# Mutating a minibinder against an Actinomycetota nitroreductase domain-containing protein

Target sequence: MPGQERPASALATMRRRRMHREFEPAPIDEETLRTLAWAATRAPAGGNQVSRFLLVVKDPRLVRTIVDVTPSYIGTLPAAIIVIATDVDQAETQMGAQGRDQLSRLDAGAAAENVALAAVELGIGCYLFRCANEAALRVVLDLPASVRVEFLAAVGHPVASPMPAPKAPPQIVYVDRWEGERWEVTPP

Starting binder: SAAEAALEAFVRRIFEGTLQFLRDKRGYSPARLAEAERRYQRRLARAKANGEDLLPSGNVFYKKLLSE

Structure prediction before any mutation:
């Protein structure tokens, strides 16, 4: 059917992805939050292990509390926060110290990026961050001792006139060897 | 009430987490931690007197403590 809208390609989605620090106050519906959480689950996990967990925080009181305890966080409240965590005891049991200390963190990064990309497709603003005030965050979320927060995704409806995204510096891509042939990388 | 006491205890535990962060990661002196404690108590008393939600809106446990 001519003129029917097609889903955005992954490359088009990656081109549009930016961090959003400003949000409209309206809530995000539960189906959209479920889709964002689902996107995180599609990221690879080392060894196919079940040590990565998600916590969707949609209670506005808890959302405000997380923002309050977070140093250098954005200036407006998101509608929800998706918490990406590792059970470090499970990670260690399944993949040893490397699983606990390194691989689970990489796995969380992949999950976080999936949330950001899914948010673009859904028209949702997303800001990925960490909370350095881990001691307070653990209390806010009532986390067991074995659970470590790896990354957070603040999500909400984007404002109509957002601050412009900073221009990223050009990325250097070497071919075959460090400081070998360089490729110029431009958006496709 | 029991519910009010439980909420205040929860808020206190969050603030103790922030004190730990300020001490361990930001190097706050005992004098600065004591000032943060005084600001916390003042804000808590104000919230209770005004009937405000003890769980904060907008940076009460960290950014507002540091900005005063």
């Amino acid at each position: 059917m001519p003129g029917q809208e097609r889903p955005a390609s992954a490359l088009a989605t990656m081109r549009r992805r930016r961090m959003h620090r400003e949000f409209e106050p309206a809530p995000i519906d539960e189906e959209t939050l479920r889709t964002l959480a689902w996107a995180a689950t599609r990221a690879p996990a080392g060894g196919n292990q079940v040590s990565r967990f998600l916590l969707v925080v949609k209670d506005p009181r808890l959302v405000r509390t997380i923002v309050d305890v977070t140093p250098s966080y954005i200036g407006t409240l998101p509608a929800a926060i998706i918490v990406i965590a590792t059970d470090v005891d499970q990670a260690e049991t399944q993949m040893g110290a490397q699983g606990r200390d390194q691989l689970s963190r990489l796995d969380a990064g992949a999950a976080a990026e999936n949330v950001a990309l899914a948010a673009v497709e859904l028209g949702i603003g997303c800001y990925l961050f960490r909370c350095a005030n881990e001691a307070a965050l653990r209390v806010v979320l009532d986390l067991p001792a074995s659970v470590r927060v790896e990354f957070l995704a603040a999500v909400g409806h984007p404002v109509a006139s957002p601050m412009p995204a900073p221009k990223a510096p050009p990325q250097i891509v070497y071919v075959d060897r460090w400081e070998g042939e360089r490729w110029e990388v431009t958006p496709p | 009430s029991a519910a009010e006491a439980a909420l205040e205890a929860f808020v206190r535990r969050i603030f103790e987490g922030t004190l730990q962060f300020l001490r361990d990661k930001r190097g706050y002196s005992p004098a600065r931690l004591a000032e943060a404690e005084r600001r916390y108590q003042r804000r808590l008393a104000r919230a209770k007197a005004n009937g405000e939600d003890l769980l904060p809106s907008g940076n009460v446990f960290y950014k507002k403590l540091l900005s005063e």

All structures and changes in binding described here were predicted, not measured.

## Helices 1 and 3 at the target's loops and helices

Round 1 made Y62→I in binder helix 3, where tyrosine had rested against target D68, V69 and P71. Put simply, the binder was predicted to stick more tightly, and the mutation was kept. Isoleucine touched only V69, but binder N59 gained a hydrogen bond to target T65, and binder K63 reached target D68. The smaller side chain may have let the helix settle closer.

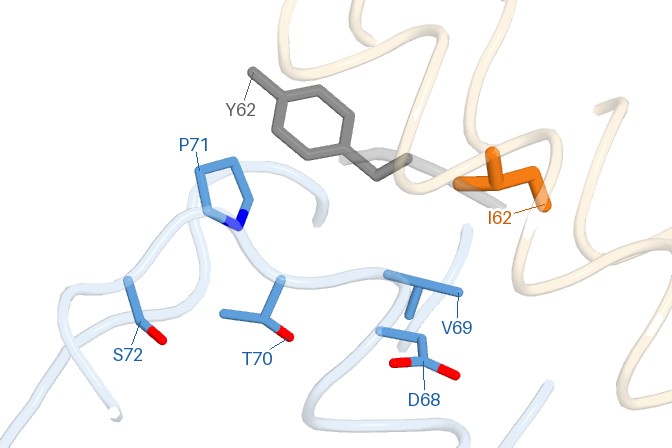
Y62→I beside target D68, V69 and P71, with the old side chain gray, the new one orange and target residues blue. Only one of the repeated predictions is pictured each time, with dashes for its possible hydrogen bonds; the text goes by what most predictions agree on, which may be fewer bonds.

Round 2 tried A2→D/F21→Y in helix 1. A2 had no lasting contact, while F21 lay against target A132 and N133. Following these mutations, the modelled binder bound more strongly, and both were carried forward. D2 stayed free, and Y21 additionally reached target P71. Broader coverage of the loops plausibly helped, though neither mutation was tested alone.

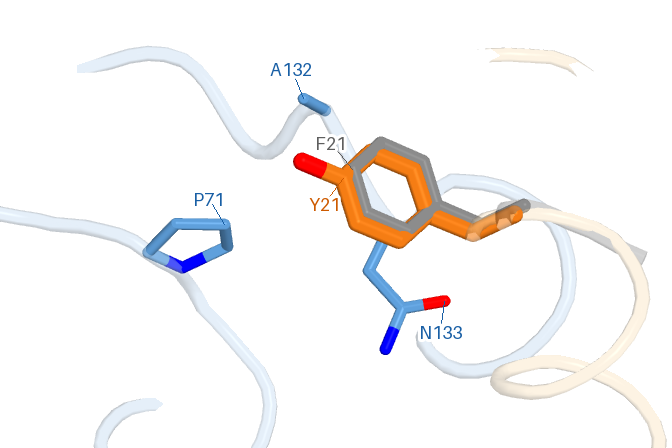
F21→Y with target P71, A132 and N133.

Round 3 combined R13→Y/L55→I/N59→D/L66→S. On the target, R13 had touched V139, L55 R61, N59 T65 and D68, and L66 V69. Predicted binding got far worse, and the set was dropped. The binder could not be placed reliably. Aspartate may have repelled target D68, and serine offered little to cover V69.

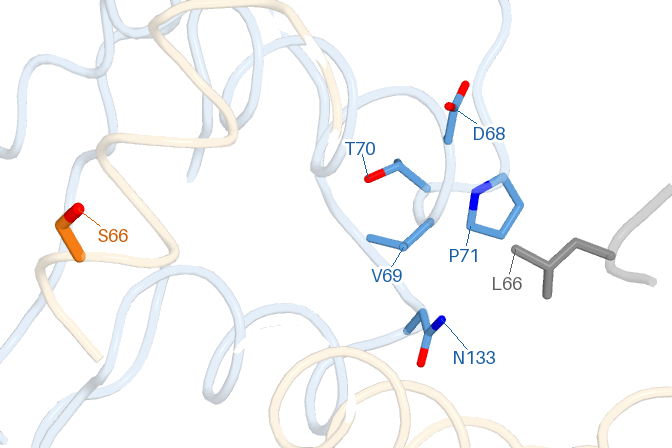
L66→S overlaid on the earlier pose, near target V69 and P71.

Round 4 introduced G17→W/N59→S. G17 had grazed target N133, A135 and A136, while N59 hydrogen-bonded to target T65. The variant was computed to bind far less strongly than the best design so far and was discarded. W17 met target A135, A136 and V139, S59 hydrogen-bonded to target D68 instead, and binder Q20 lost target A135. Tryptophan may have crowded a close approach, despite adding contacts.

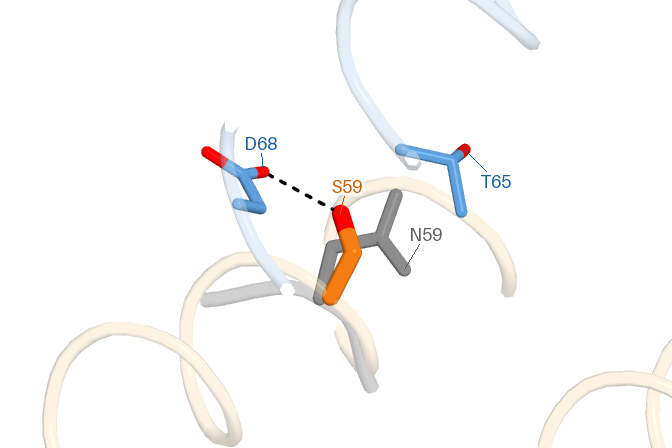
N59→S with target T65 and D68.

## The hydrophobic surface around target V69, V139 and V140

Round 5 tested L7→G/F10→L/Y21→H/I62→M. On the target, L7 had brushed R61, F10 covered V139 and V140, Y21 spanned the loops, and I62 met V69. This binder greatly underperformed the best design so far in prediction and was dropped. G7 made no lasting contact, L10 only grazed target V139, and H21 lost target P71 while hydrogen-bonding to the A132 backbone. M62 kept target V69, but binder D53 and L55 left target R61. Thinner hydrophobic contact probably contributed.

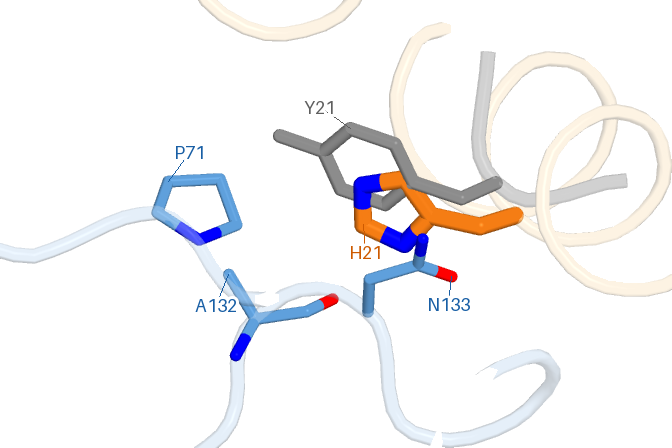
Y21→H with target P71, A132 and N133.

Round 6 made F10→L/I14→K/G17→A/L55→E. F10 and I14 had shared target V139 and V140, G17 lay near target A136, and L55 leaned on target R61. Per the model, these mutations probably lowered affinity sharply, and none was kept. No dependable bound arrangement emerged. Burying a charged lysine against valines could have been costly.

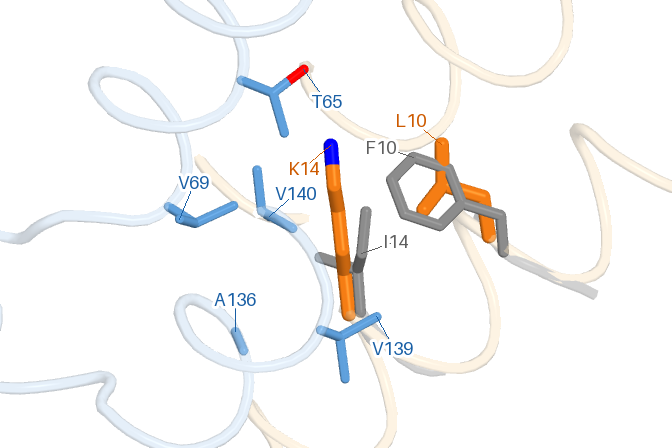
I14→K and F10→L overlaid on the earlier pose, near target V69, V139 and V140.

Round 7 tried I14→L/T18→A. I14 had touched target V139 and V140, and T18 had hydrogen-bonded to target N133. In short, the binder was expected to stick far less tightly, and the pair was rejected. Its placement was uncertain. Alanine lacks threonine's hydroxyl and leucine branches differently from isoleucine, so either change could have mattered.

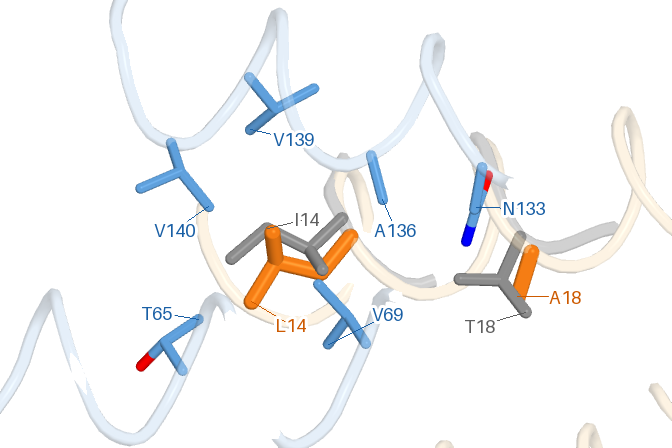
I14→L and T18→A with target N133, V139 and V140.

Round 8 made L66→R alone, replacing a leucine that sat against target V69. Following this mutation, the modelled binder bound far more weakly, so leucine stayed. The binder shifted, R66 only skimmed target Y73, and binder N59 lost target T65. A long, charged side chain apparently could not replace the nonpolar contact that seated helix 3.

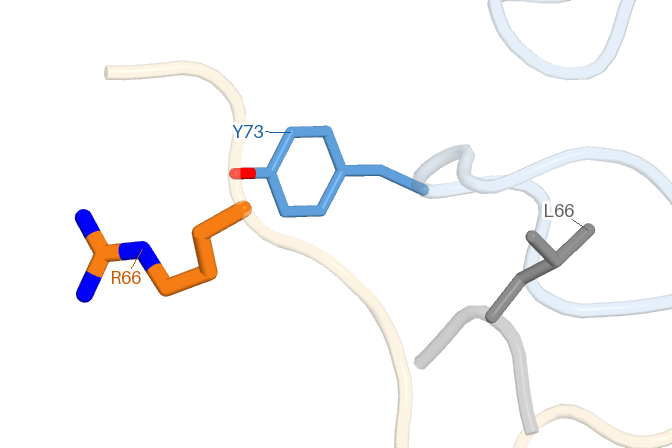
L66→R near target Y73, with the old binder overlaid on the new pose.

Round 9 combined F10→W/R13→K/Y21→P/D53→L. F10 and R13 had met target V139, Y21 the target loops, and D53, in a binder loop, had formed a salt bridge with target R61. Computed binding got much worse, and the set was abandoned. No convincing complex was found. Proline may have disrupted helix 1, and leucine could not preserve the salt bridge.

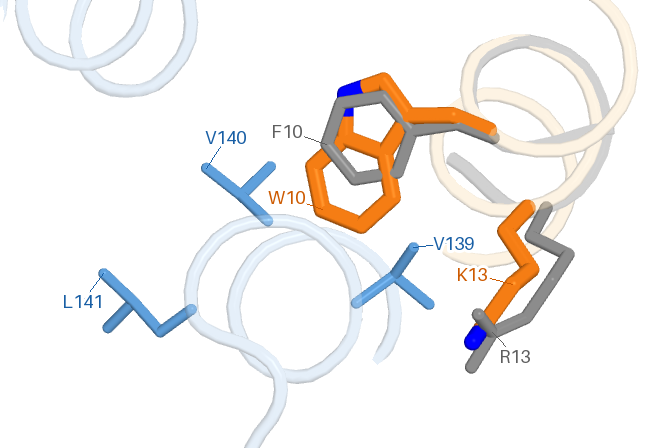
F10→W and R13→K overlaid on the earlier pose, near target V139 and V140.

## The charged surface at target R61 and D68

Round 10 tested L7→D/F10→L/G17→A/Y21→F. On the target, L7 had brushed R61, F10 covered V139 and V140, G17 grazed A135 and A136, and Y21 spanned the loops. The variant was predicted to bind less strongly than the best design so far and was not kept. D7 took over the salt bridge to target R61 from binder D53, and A17 met target A135 and A136. However, F21 lost target P71, L10 only skimmed target V139, and binder I14 left that valine. These losses seemingly outweighed the gains.

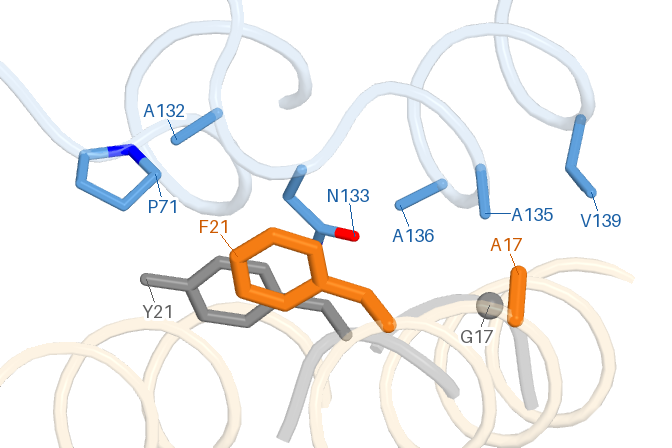
Y21→F and G17→A with target P71, A132, N133, A135 and A136.

Round 11 introduced L7→E/A45→R/G58→F/S67→N. L7 had lightly touched target R61, while A45 in helix 2 and G58 and S67 in helix 3 had no lasting contacts. This binder was predicted to outbind the best design so far and replaced it. E7 formed a salt bridge with target R61 as binder D53 lost its own. N67 grazed target P71, binder I62 gained target D68, and R45 and F58 stayed off the target. The relocated charge pair may have helped, but its share was not isolated.

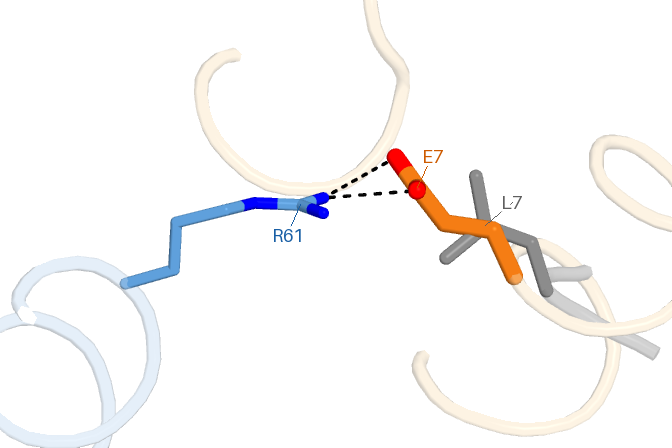
L7→E with target R61.

Round 12 made K63→Y, replacing a lysine that lay against target D68 in a salt bridge. Per the model, this probably lowered affinity greatly, so lysine stayed. The variant had no trustworthy placement. A bulky, neutral ring presumably could not stand in for a positive charge beside aspartate.

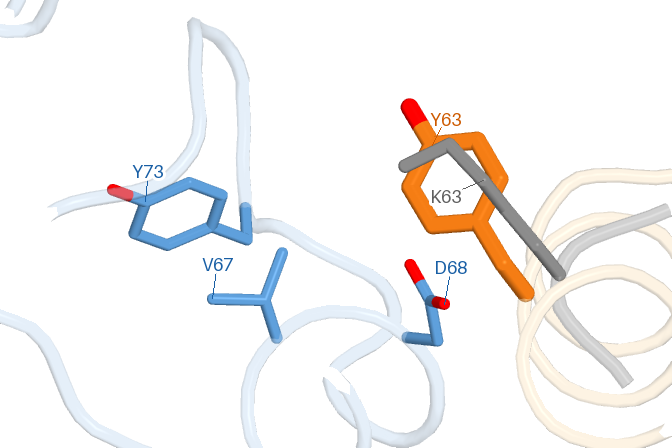
K63→Y overlaid on the earlier pose, near target D68.

Round 13 tried E7→Y/R13→I. E7 had paired with target R61, and R13 had lain along target V139. Put simply, the binder was predicted to stick far less tightly, and both mutations were dropped. How it would sit was unclear. Losing glutamate's charge, arginine's reach or both may explain this.

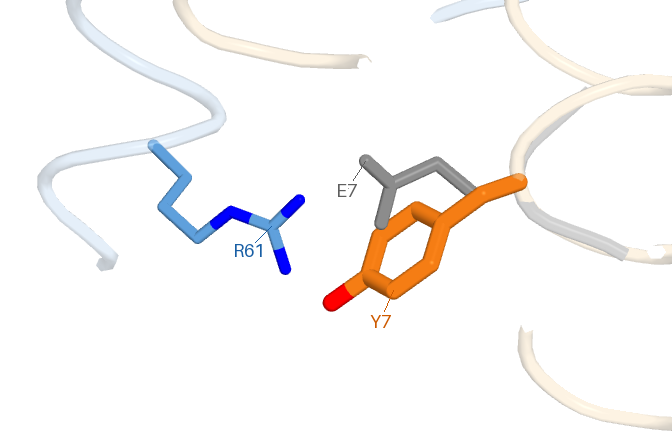
E7→Y overlaid on the earlier pose, near target R61.

Round 14 tested L55→Q, where leucine had leaned on target R61. After this mutation, the computed binder bound much more weakly, and leucine was retained. Q55 hydrogen-bonded to target T65 instead, and binder I62 lost target D68. The new bond apparently did not repay the lost nonpolar contact.

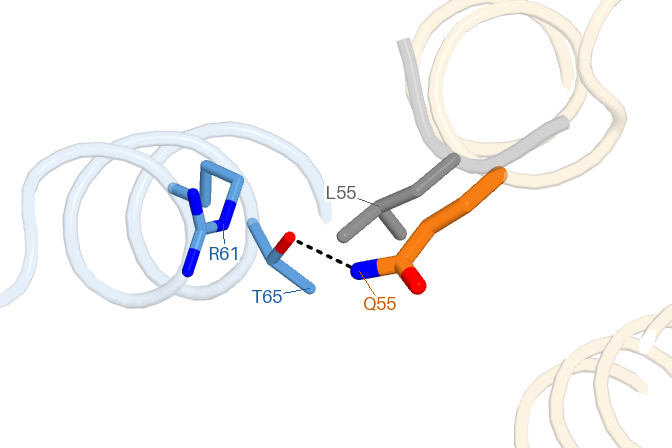
L55→Q with target R61 and T65.

## Helix 1 beside target A132 to A136

Round 15 combined G17→A/T18→S/Q20→E/Y21→F. On the target, G17 and Q20 had grazed A135, T18 had hydrogen-bonded to N133, and Y21 had touched P71, A132 and N133. Predicted binding got far worse, and the set was discarded. A17 rested against target A135 and A136, while the other three kept their partners. The contacts did not explain the drop.

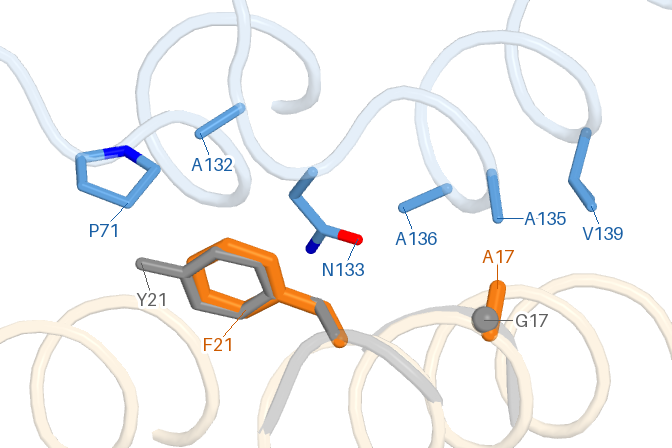
Y21→F and G17→A beside target P71, A132, N133, A135 and A136.

## The whole interface

The best design overall came from round 11 and carried A2→D/L7→E/F21→Y/A45→R/G58→F/Y62→I/S67→N. It was predicted to bind far better than the start, with a confidently modelled interface.

Final binder: SDAEAAEEAFVRRIFEGTLQYLRDKRGYSPARLAEAERRYQRRLRRAKANGEDLLPSFNVFIKKLLNE

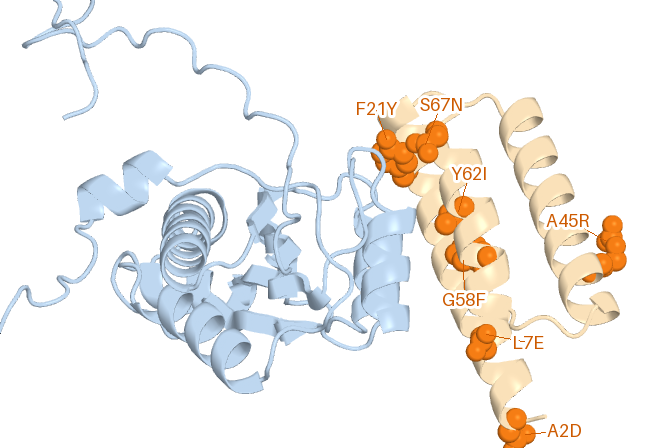
The final complex, with the target pale blue, the binder pale orange and side chains that differ from the start as orange spheres.

In binder helix 1, the predictions favored hydrophobic F10 and I14 over target V139 and V140, with the long R13 alongside. They also favored a hydrogen bond from T18 to target N133, aromatic Y21 across the target loops, and acidic E7 facing target R61. Every variant that enlarged binder G17 fared worse, though all these helix 1 preferences rested on combined mutations.

In binder helix 3, the predictions favored aliphatic L55 against target R61, aliphatic I62 and L66 against target V69, N59 hydrogen-bonding to target T65, and positive K63 beside target D68. Single mutations argued against tyrosine at binder positions 62 and 63, and against trading the leucines at 55 and 66 for polar or charged side chains, even when a new hydrogen bond resulted.